The binder covered a largely hydrophobic surface of replication protein RepA from the TACK group, formed by one face of a long helix and the strands and loops beside it. The binder was an 89-residue minibinder. Structures and outcomes alike were computed, and none was confirmed by experiment.

Target sequence: MRISVISEIYPGQKALLIGIVVQSLENYIIVDDGTGKARVYSDQASKFRPKTPVLVAGMVRSAEEGMREIEAEAVVDVSGISLKDLSEVRVLMAKVYDIEREMMRRDVR

Starting binder: MKELEKLKEKYKKKIDKATSEEELDKIFEEIFKEFNEVAEKNPELASKALVDFAKLIYYIQEKARKNFKKPPTIAGIRAGIFLIIFLSR

Co-folded model of the target and the binder:
């Protein structure tokens, strides 16, 4: 499972992302992380109100209709963390991911 | 507050002394366990513990990038898994 941004996820991948709920429906939420929007399927979807910051872990489905779709294994309300702390966590995890990609490129050549 | 800062310094020193990718993996598991315990016992510190946990994960990856040929494979994947577990409590 990789720390990801919505614009860079692909079908068949397990993904971990952080974003803001922009729409909540019975069976899914729409999450926006600043790079894109994803439809996140969860049987607990209706519990997450719009403007709620969430951490999403799940399996990326096909984006056949132009929107990324994720089958959530977990959706976690992170409202107790400030926007500053959320931004810092996202930046740190993106740096971790970039280092991992850099080292994989060195190894593969 | 002070407990989180002491843990950060403790683990920065352990990371600095690490000589292998396997040792970094073990340190990562220790960090998760201790920070999770802090968050469980002190819910008001959970968000700061998450930030500090993420900083230490970054510190591990920088150590690996600078000193080893391969990243600890667990750091990226386990970071995601441990964040889910940490936050889902």
């Amino acid at each position: 499972m990789r720390i990801s941004v919505i614009s860079e996820i692909y079908p068949g991948q397990k993904a971990l992302l952080i974003g803001i709920v922009v729409q909540s429906l019975e069976n899914y939420i729409i999450v926006d992380d600043g790079t894109g929007k994803a439809r996140v399927y969860s049987d607990q979807a209706s519990k997450f109100r719009p403007k709620t910051p969430v951490l999403v872990a799940g399996m990326v489905r096909s984006a056949e209709e132009g929107m990324r779709e994720i089958e959530a294994e977990a959706v976690v309300d992170v409202s107790g963390i400030s926007l500053k702390d959320l931004s810092e966590v996202r930046v740190l995890m993106a740096k971790v991911y970039d280092i991992e990609r850099e080292m994989m490129r060195r190894d593969v050549r | 507050m002070k407990e989180l800062e002491k843990l950060k310094e403790k683990y920065k020193k352990k990371i600095d002394k690490a000589t292998s990718e396997e040792e970094l993996d073990k340190i990562f598991e220790e960090i998760f366990k201790e920070f999770n315990e802090v968050a469980e016992k002190n819910p008001e510190l959970a968000s700061k513990a998450l930030v500090d946990f993420a900083k230490l994960i970054y510190y591990i990856q920088e150590k690996a990038r600078k000193n080893f040929k391969k990243p600890p494979t667990i750091a990226g994947i386990r970071a995601g898994i441990f964040l889910i577990i940490f936050l889902s409590r």

At the start, the binder's third helix lay along the target helix from Asp85 to Met103, with a salt bridge between binder Lys55 and target Glu88. Its fourth helix reached target Met93 and the neighbouring strands.

## Variant 1: position 80

With glycine 80 to isoleucine in place, the binder was predicted to outperform the starting design. Glycine, in the fourth helix, had only grazed target Leu16, whereas isoleucine packed against target Met93, plausibly supplying missing hydrophobic bulk. The binder also shifted, and its Leu50, Ala64 and Arg65 gained contacts with target Ile81, Met103 and Glu102, respectively. This variant became the running best.

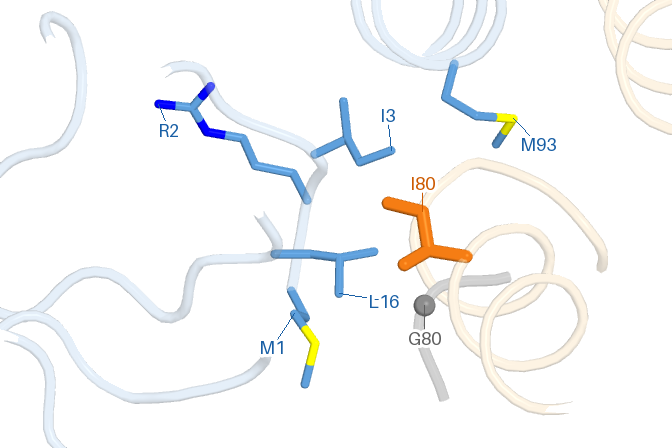
Glycine 80 to isoleucine near target Leu16 and Met93, with the old side chain gray, the new one orange and target residues blue. These views use one predicted model apiece and draw its polar contacts as dashes; the discussion ignores those that don't recur across predictions.

## Variant 2: position 65

For arginine 65 to leucine, the computed result was much weaker binding. Arginine, in the third helix, had lain against target Ile99, Glu102 and Met103, with a backbone hydrogen bond to Arg106. Leucine is shorter and uncharged, but the variant could not be placed reliably on the target, so the cause remained unclear.

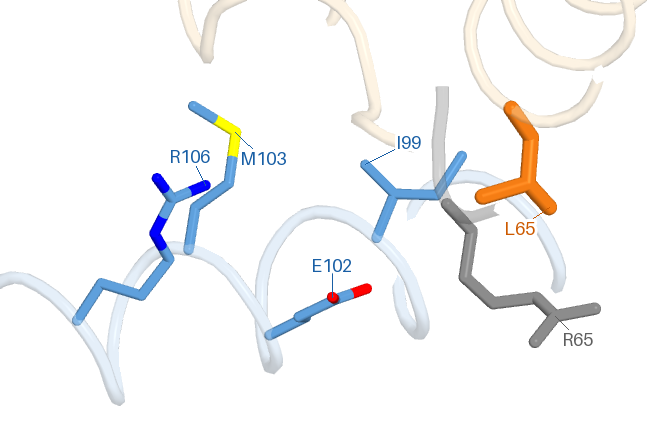
Arginine 65 to leucine beside target Ile99, Glu102, Met103 and Arg106.

## Variant 3: positions 65, 71 and 81

Given arginine 65 to leucine, proline 71 to lysine and isoleucine 81 to valine, affinity was expected to fall sharply. Binder Pro71, in a loop, had rested on target Met103, while binder Ile81 had no consistent partner. No dependable binding mode emerged, as with Leu65 alone, so the other mutations could not be judged.

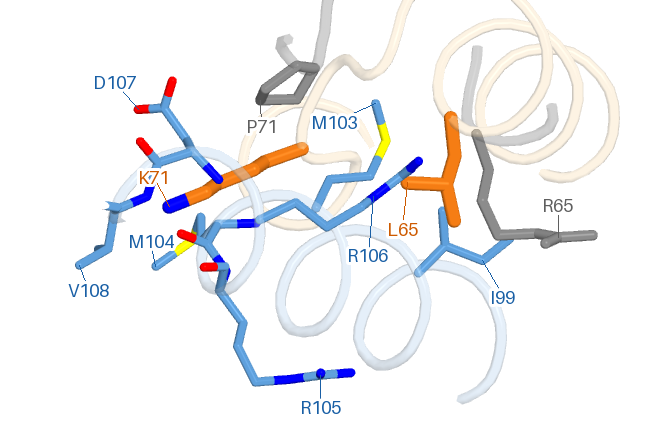
Arginine 65 to leucine and proline 71 to lysine, overlaid on the earlier pose near target Ile99, Met103 and Asp107.

## Variant 4: positions 48, 65 and 69

Changing lysine 48 to isoleucine, arginine 65 to tryptophan and lysine 69 to phenylalanine greatly decreased predicted affinity. The two lysines had only brushed target Asp85 and Met103, so Arg65 had the most contacts to lose. Three charges gave way to bulky hydrophobic groups, but the uncertain placement of the binder left no single culprit.

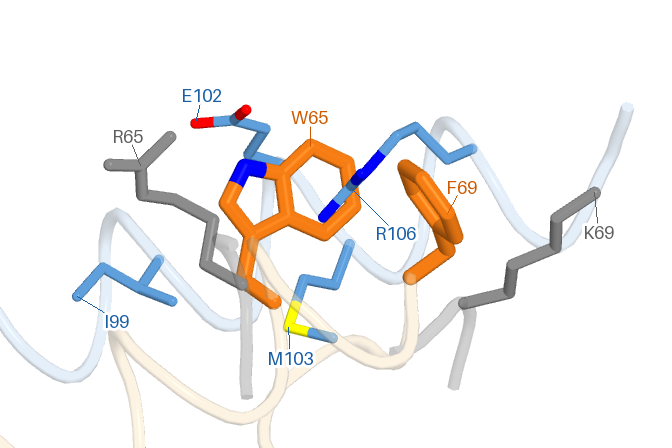
Arginine 65 to tryptophan and lysine 69 to phenylalanine, overlaid on the earlier pose near target Met103 and Arg106.

## Variant 5: positions 55, 65 and 82

With lysine 55 to glutamate, arginine 65 to leucine and phenylalanine 82 to serine, the binder roughly matched the running best in prediction. Binder Glu55 still touched target Leu92, but replaced the salt bridge to Glu88 with a pairing of like charges. Binder Leu65 kept arginine's contacts and also packed on target Arg106, while position 82 remained without a partner. Leucine could therefore fit at 65, though the contacts did not explain why it did so here. The mutations were not kept.

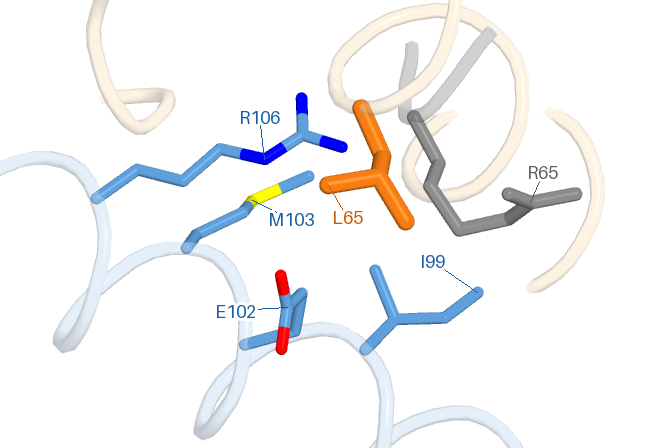
Arginine 65 to leucine among target Ile99, Glu102, Met103 and Arg106.

## Variant 6: positions 71 and 77

Computation for proline 71 to glutamine and isoleucine 77 to leucine gave far weaker binding. The original residues had touched target Met103 and Met1, respectively. A looser loop or a differently branched side chain in the fourth helix might have disturbed packing, but no reliable complex was obtained to tell.

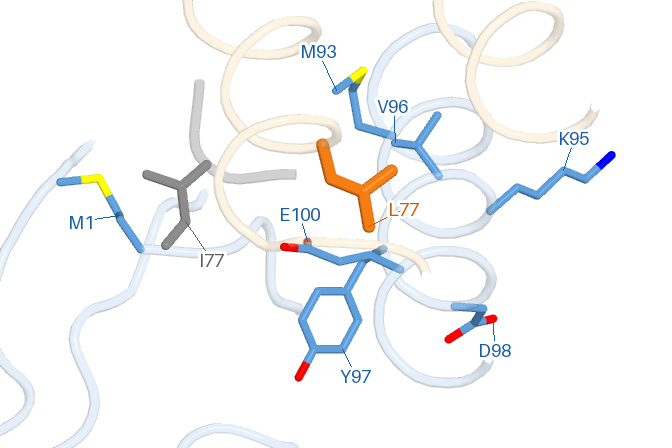
Isoleucine 77 to leucine, overlaid on the earlier pose near target Met1, Met93, Val96 and Tyr97.

## Variant 7: position 71

After proline 71 to lysine alone, expected affinity dropped steeply, and the binder had no convincing position on the target. Proline restricts the backbone, and its ring had packed on target Met103. This version of the binder may have depended on that restraint or contact.

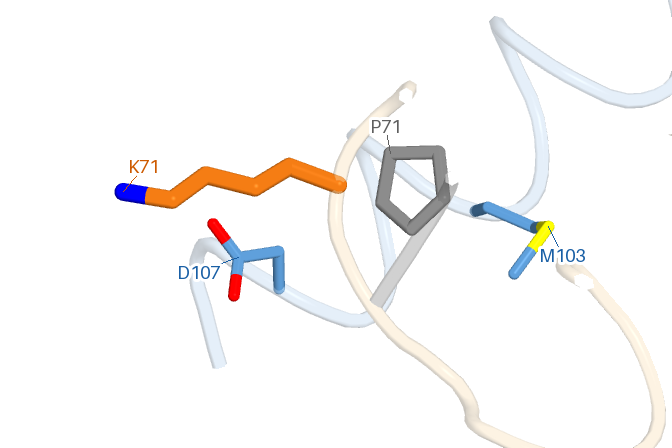
Proline 71 to lysine, overlaid on the earlier pose beside target Met103 and Asp107.

## Variant 8: positions 36 and 83

Changing asparagine 36 to glutamine and leucine 83 to methionine increased predicted affinity. Neither position, in the second and fourth helices respectively, touched the target consistently in the running best or the variant. Elsewhere, binder Ile81 gained target Met93 and binder Ser88 gained target Val78, suggesting an indirect adjustment of the fourth helix. Both mutations were carried forward.

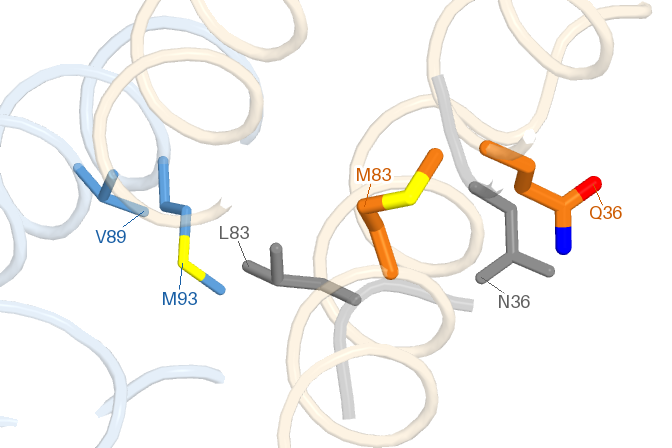
Leucine 83 to methionine and asparagine 36 to glutamine, with target Val89 and Met93.

## Variant 9: positions 57 and 58

Carrying isoleucine 57 to leucine and tyrosine 58 to arginine, the binder was predicted to fall far short of the running best. Binder Ile57 had packed on target Val96, and binder Tyr58 had spanned target Leu92, Lys95, Val96 and Ile99. A positive charge may have suited this greasy patch beside a lysine poorly, though the mutations were not separated and the complex was unresolved.

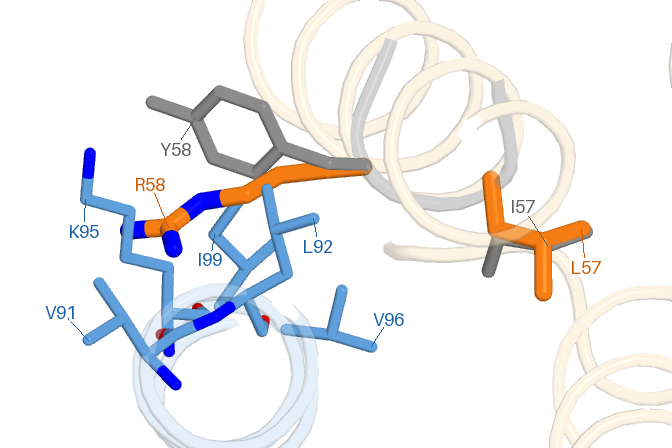
Tyrosine 58 to arginine and isoleucine 57 to leucine, overlaid on the earlier pose near target Leu92, Lys95, Val96 and Ile99.

## Variant 10: positions 50, 54 and 65

For leucine 50 to methionine, alanine 54 to leucine and arginine 65 to histidine, computed binding was much weaker, with no trustworthy pose. Binder Leu50 had touched target Ile81 and Val89, and binder Arg65 had by now formed a salt bridge with target Glu102. Binder Ala54 had sat against target Leu92, where a larger side chain might have forced the helices apart.

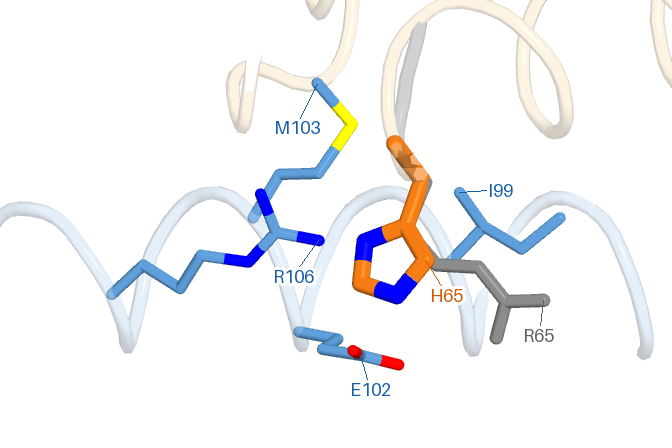
Arginine 65 to histidine, overlaid on the earlier pose near target Glu102, Met103 and Arg106.

## Variant 11: positions 50, 58 and 80

Given leucine 50 to phenylalanine, tyrosine 58 to phenylalanine and isoleucine 80 to alanine, affinity was expected to decrease greatly. The mutations put a ring where leucine had met target Ile81 and Val89, removed the tyrosine hydroxyl, and shortened the side chain on target Met93. The last plausibly undid the benefit of Ile80, but without a credible complex the blame could not be divided.

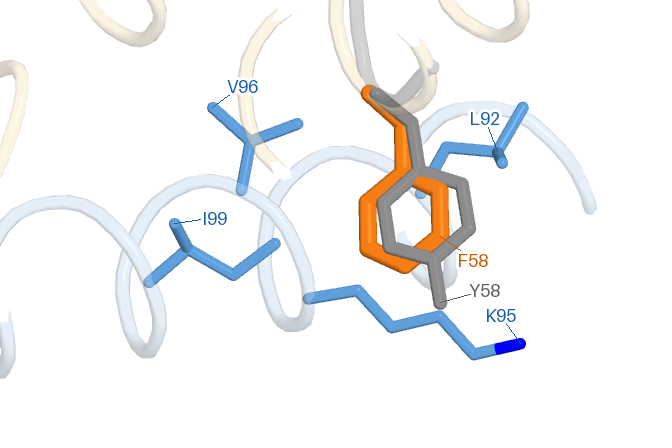
Tyrosine 58 to phenylalanine, overlaid on the earlier pose beside target Leu92, Lys95, Val96 and Ile99.

## Variant 12: positions 65, 69 and 81

Changing arginine 65 to leucine, lysine 69 to proline and isoleucine 81 to valine raised predicted affinity. Binder Leu65 gave up the salt bridge to target Glu102, but packed on Arg106 where arginine had brought a like charge. Binder Pro69 lost lysine's faint contact with that same target arginine, and binder Val81 kept target Leu16 while releasing Met93. Less repulsion and a stiffer loop may have helped, although Leu65 alone had fared badly in an earlier background. All three were carried forward.

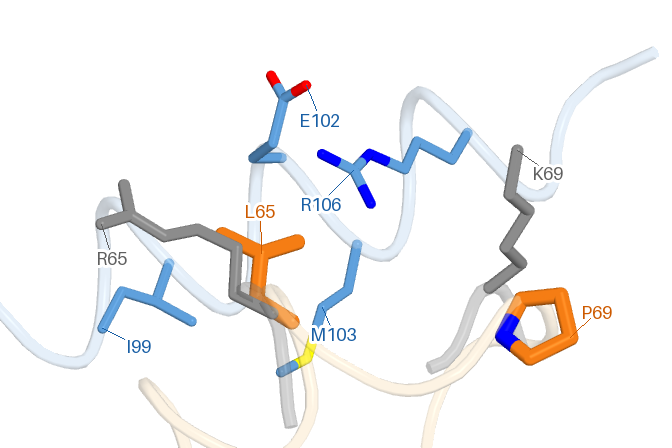
Arginine 65 to leucine and lysine 69 to proline near target Ile99, Glu102, Met103 and Arg106.

## Variant 13: position 35

With phenylalanine 35 to tyrosine, the modelled binder performed about as well as the running best. Neither residue, in the second helix, made lasting contact with the target, so the added hydroxyl apparently had little to offer. It was not retained.

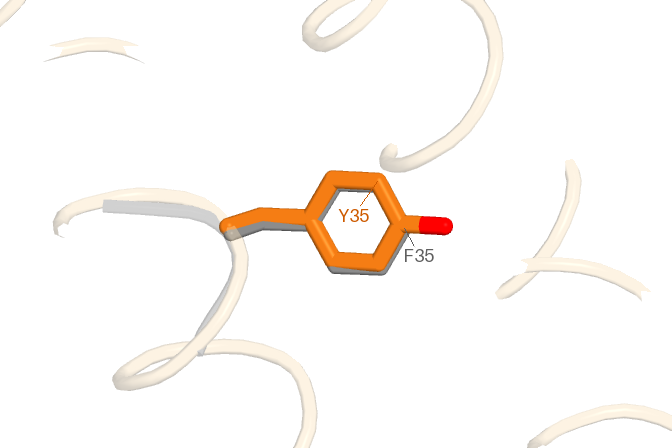
Phenylalanine 35 to tyrosine, with no target residue close enough to draw.

## Variant 14: positions 17, 32 and 71

For lysine 17 to serine, phenylalanine 32 to tyrosine and proline 71 to lysine, computed binding was essentially unaltered. Positions 17 and 32 had no steady target partners. Binder Lys71 lost proline's contacts with target Met103 and Asp107, but binder Pro72 picked up Asp107. The loop, now containing Pro69, may have become more tolerant than in variant 7. The running best stood.

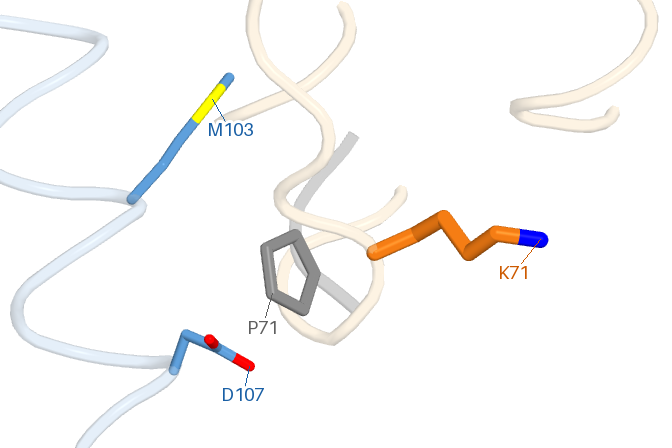
Proline 71 to lysine beside target Met103 and Asp107.

## Variant 15: positions 65, 80 and 81

After leucine 65 to arginine, isoleucine 80 to glycine and valine 81 to isoleucine, expected affinity fell markedly. Restoring these starting residues shifted the binder. Its Arg65 no longer packed on target Glu102, Met103 or Arg106, its Gly80 left Met93, and its Ile81 met Met1 instead of Leu16. The hydrogen bond from binder Gln61 to target Glu100 also vanished. New contacts along the third helix apparently did not compensate.

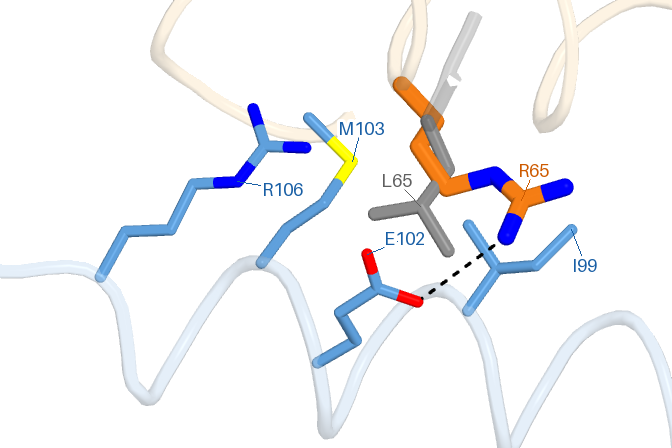
Leucine 65 to arginine near target Ile99, Glu102, Met103 and Arg106.

## Variant 16: positions 51, 61 and 65

Changing valine 51 to serine, glutamine 61 to lysine and leucine 65 to glycine strongly decreased predicted affinity. Binder Val51 had packed on target Asp85 and Glu88, and binder Gln61 had touched target Ile99 and Met103 while hydrogen bonding to Glu100. With the leucine side chain also gone, the third helix probably lost support at both ends, though its new position was uncertain.

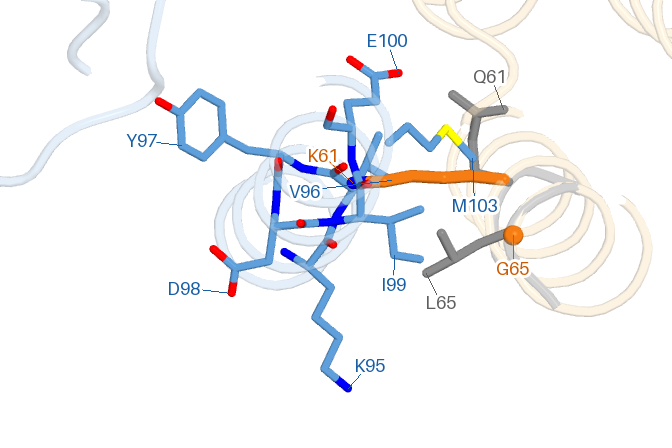
Glutamine 61 to lysine and leucine 65 to glycine, overlaid on the earlier pose near target Ile99, Glu100 and Met103.

## Variant 17: position 47

With serine 47 to threonine, the binder was predicted to underperform the running best by a wide margin. Serine, in the third helix, had hydrogen bonded to target Asp85 and the backbone of Ser82. Threonine packed on target Ile81 and Asp85 but made neither bond, perhaps because its extra methyl group misdirected the hydroxyl. Distant loop contacts with target Met103 and Asp107 were also lost.

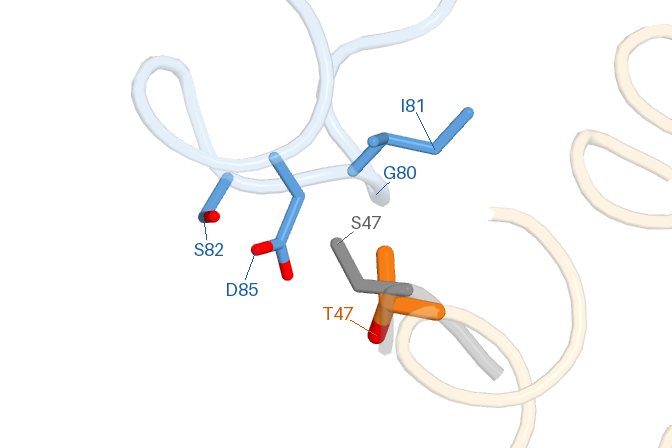
Serine 47 to threonine beside target Ile81, Ser82 and Asp85.

## What the predictions favored

The best design was variant 12, carrying Gln36, Leu65, Pro69, Ile80, Val81 and Met83. Its modelled interface was confident, and it was predicted to bind far better than the start.

Final binder: MKELEKLKEKYKKKIDKATSEEELDKIFEEIFKEFQEVAEKNPELASKALVDFAKLIYYIQEKALKNFPKPPTIAGIRAIVFMIIFLSR

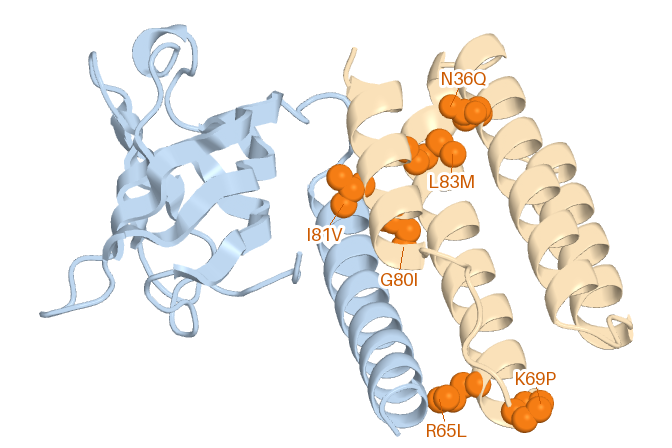
The final complex, with the target pale blue, the binder pale orange and side chains that differ from the start as orange spheres.

The predictions favored hydrophobic side chains along the target helix: binder Leu50, Ala54, Ile57 and Tyr58 covered target Val89, Leu92, Val96 and Ile99, while binder Ile77 and Ile80 met target Met93. Polar anchors flanked this stripe, with binder Ser47 bonding to target Ser82 and Asp85, and binder Gln61 and the fourth helix backbone to target Glu100. Single mutations most clearly supported hydrophobic bulk at binder position 80 and a small hydroxyl side chain at 47.

Near target Met103 and Arg106, the predictions favored binder Leu65 only in combination with other changes, and proline at 71 was the safer choice. The salt bridge from binder Lys55 appeared dispensable in one combination. The changes to avoid were threonine at 47 and, on evidence from grouped mutations, shrinking position 80, stripping the side chain from 65, enlarging 54 or placing a charge at 58.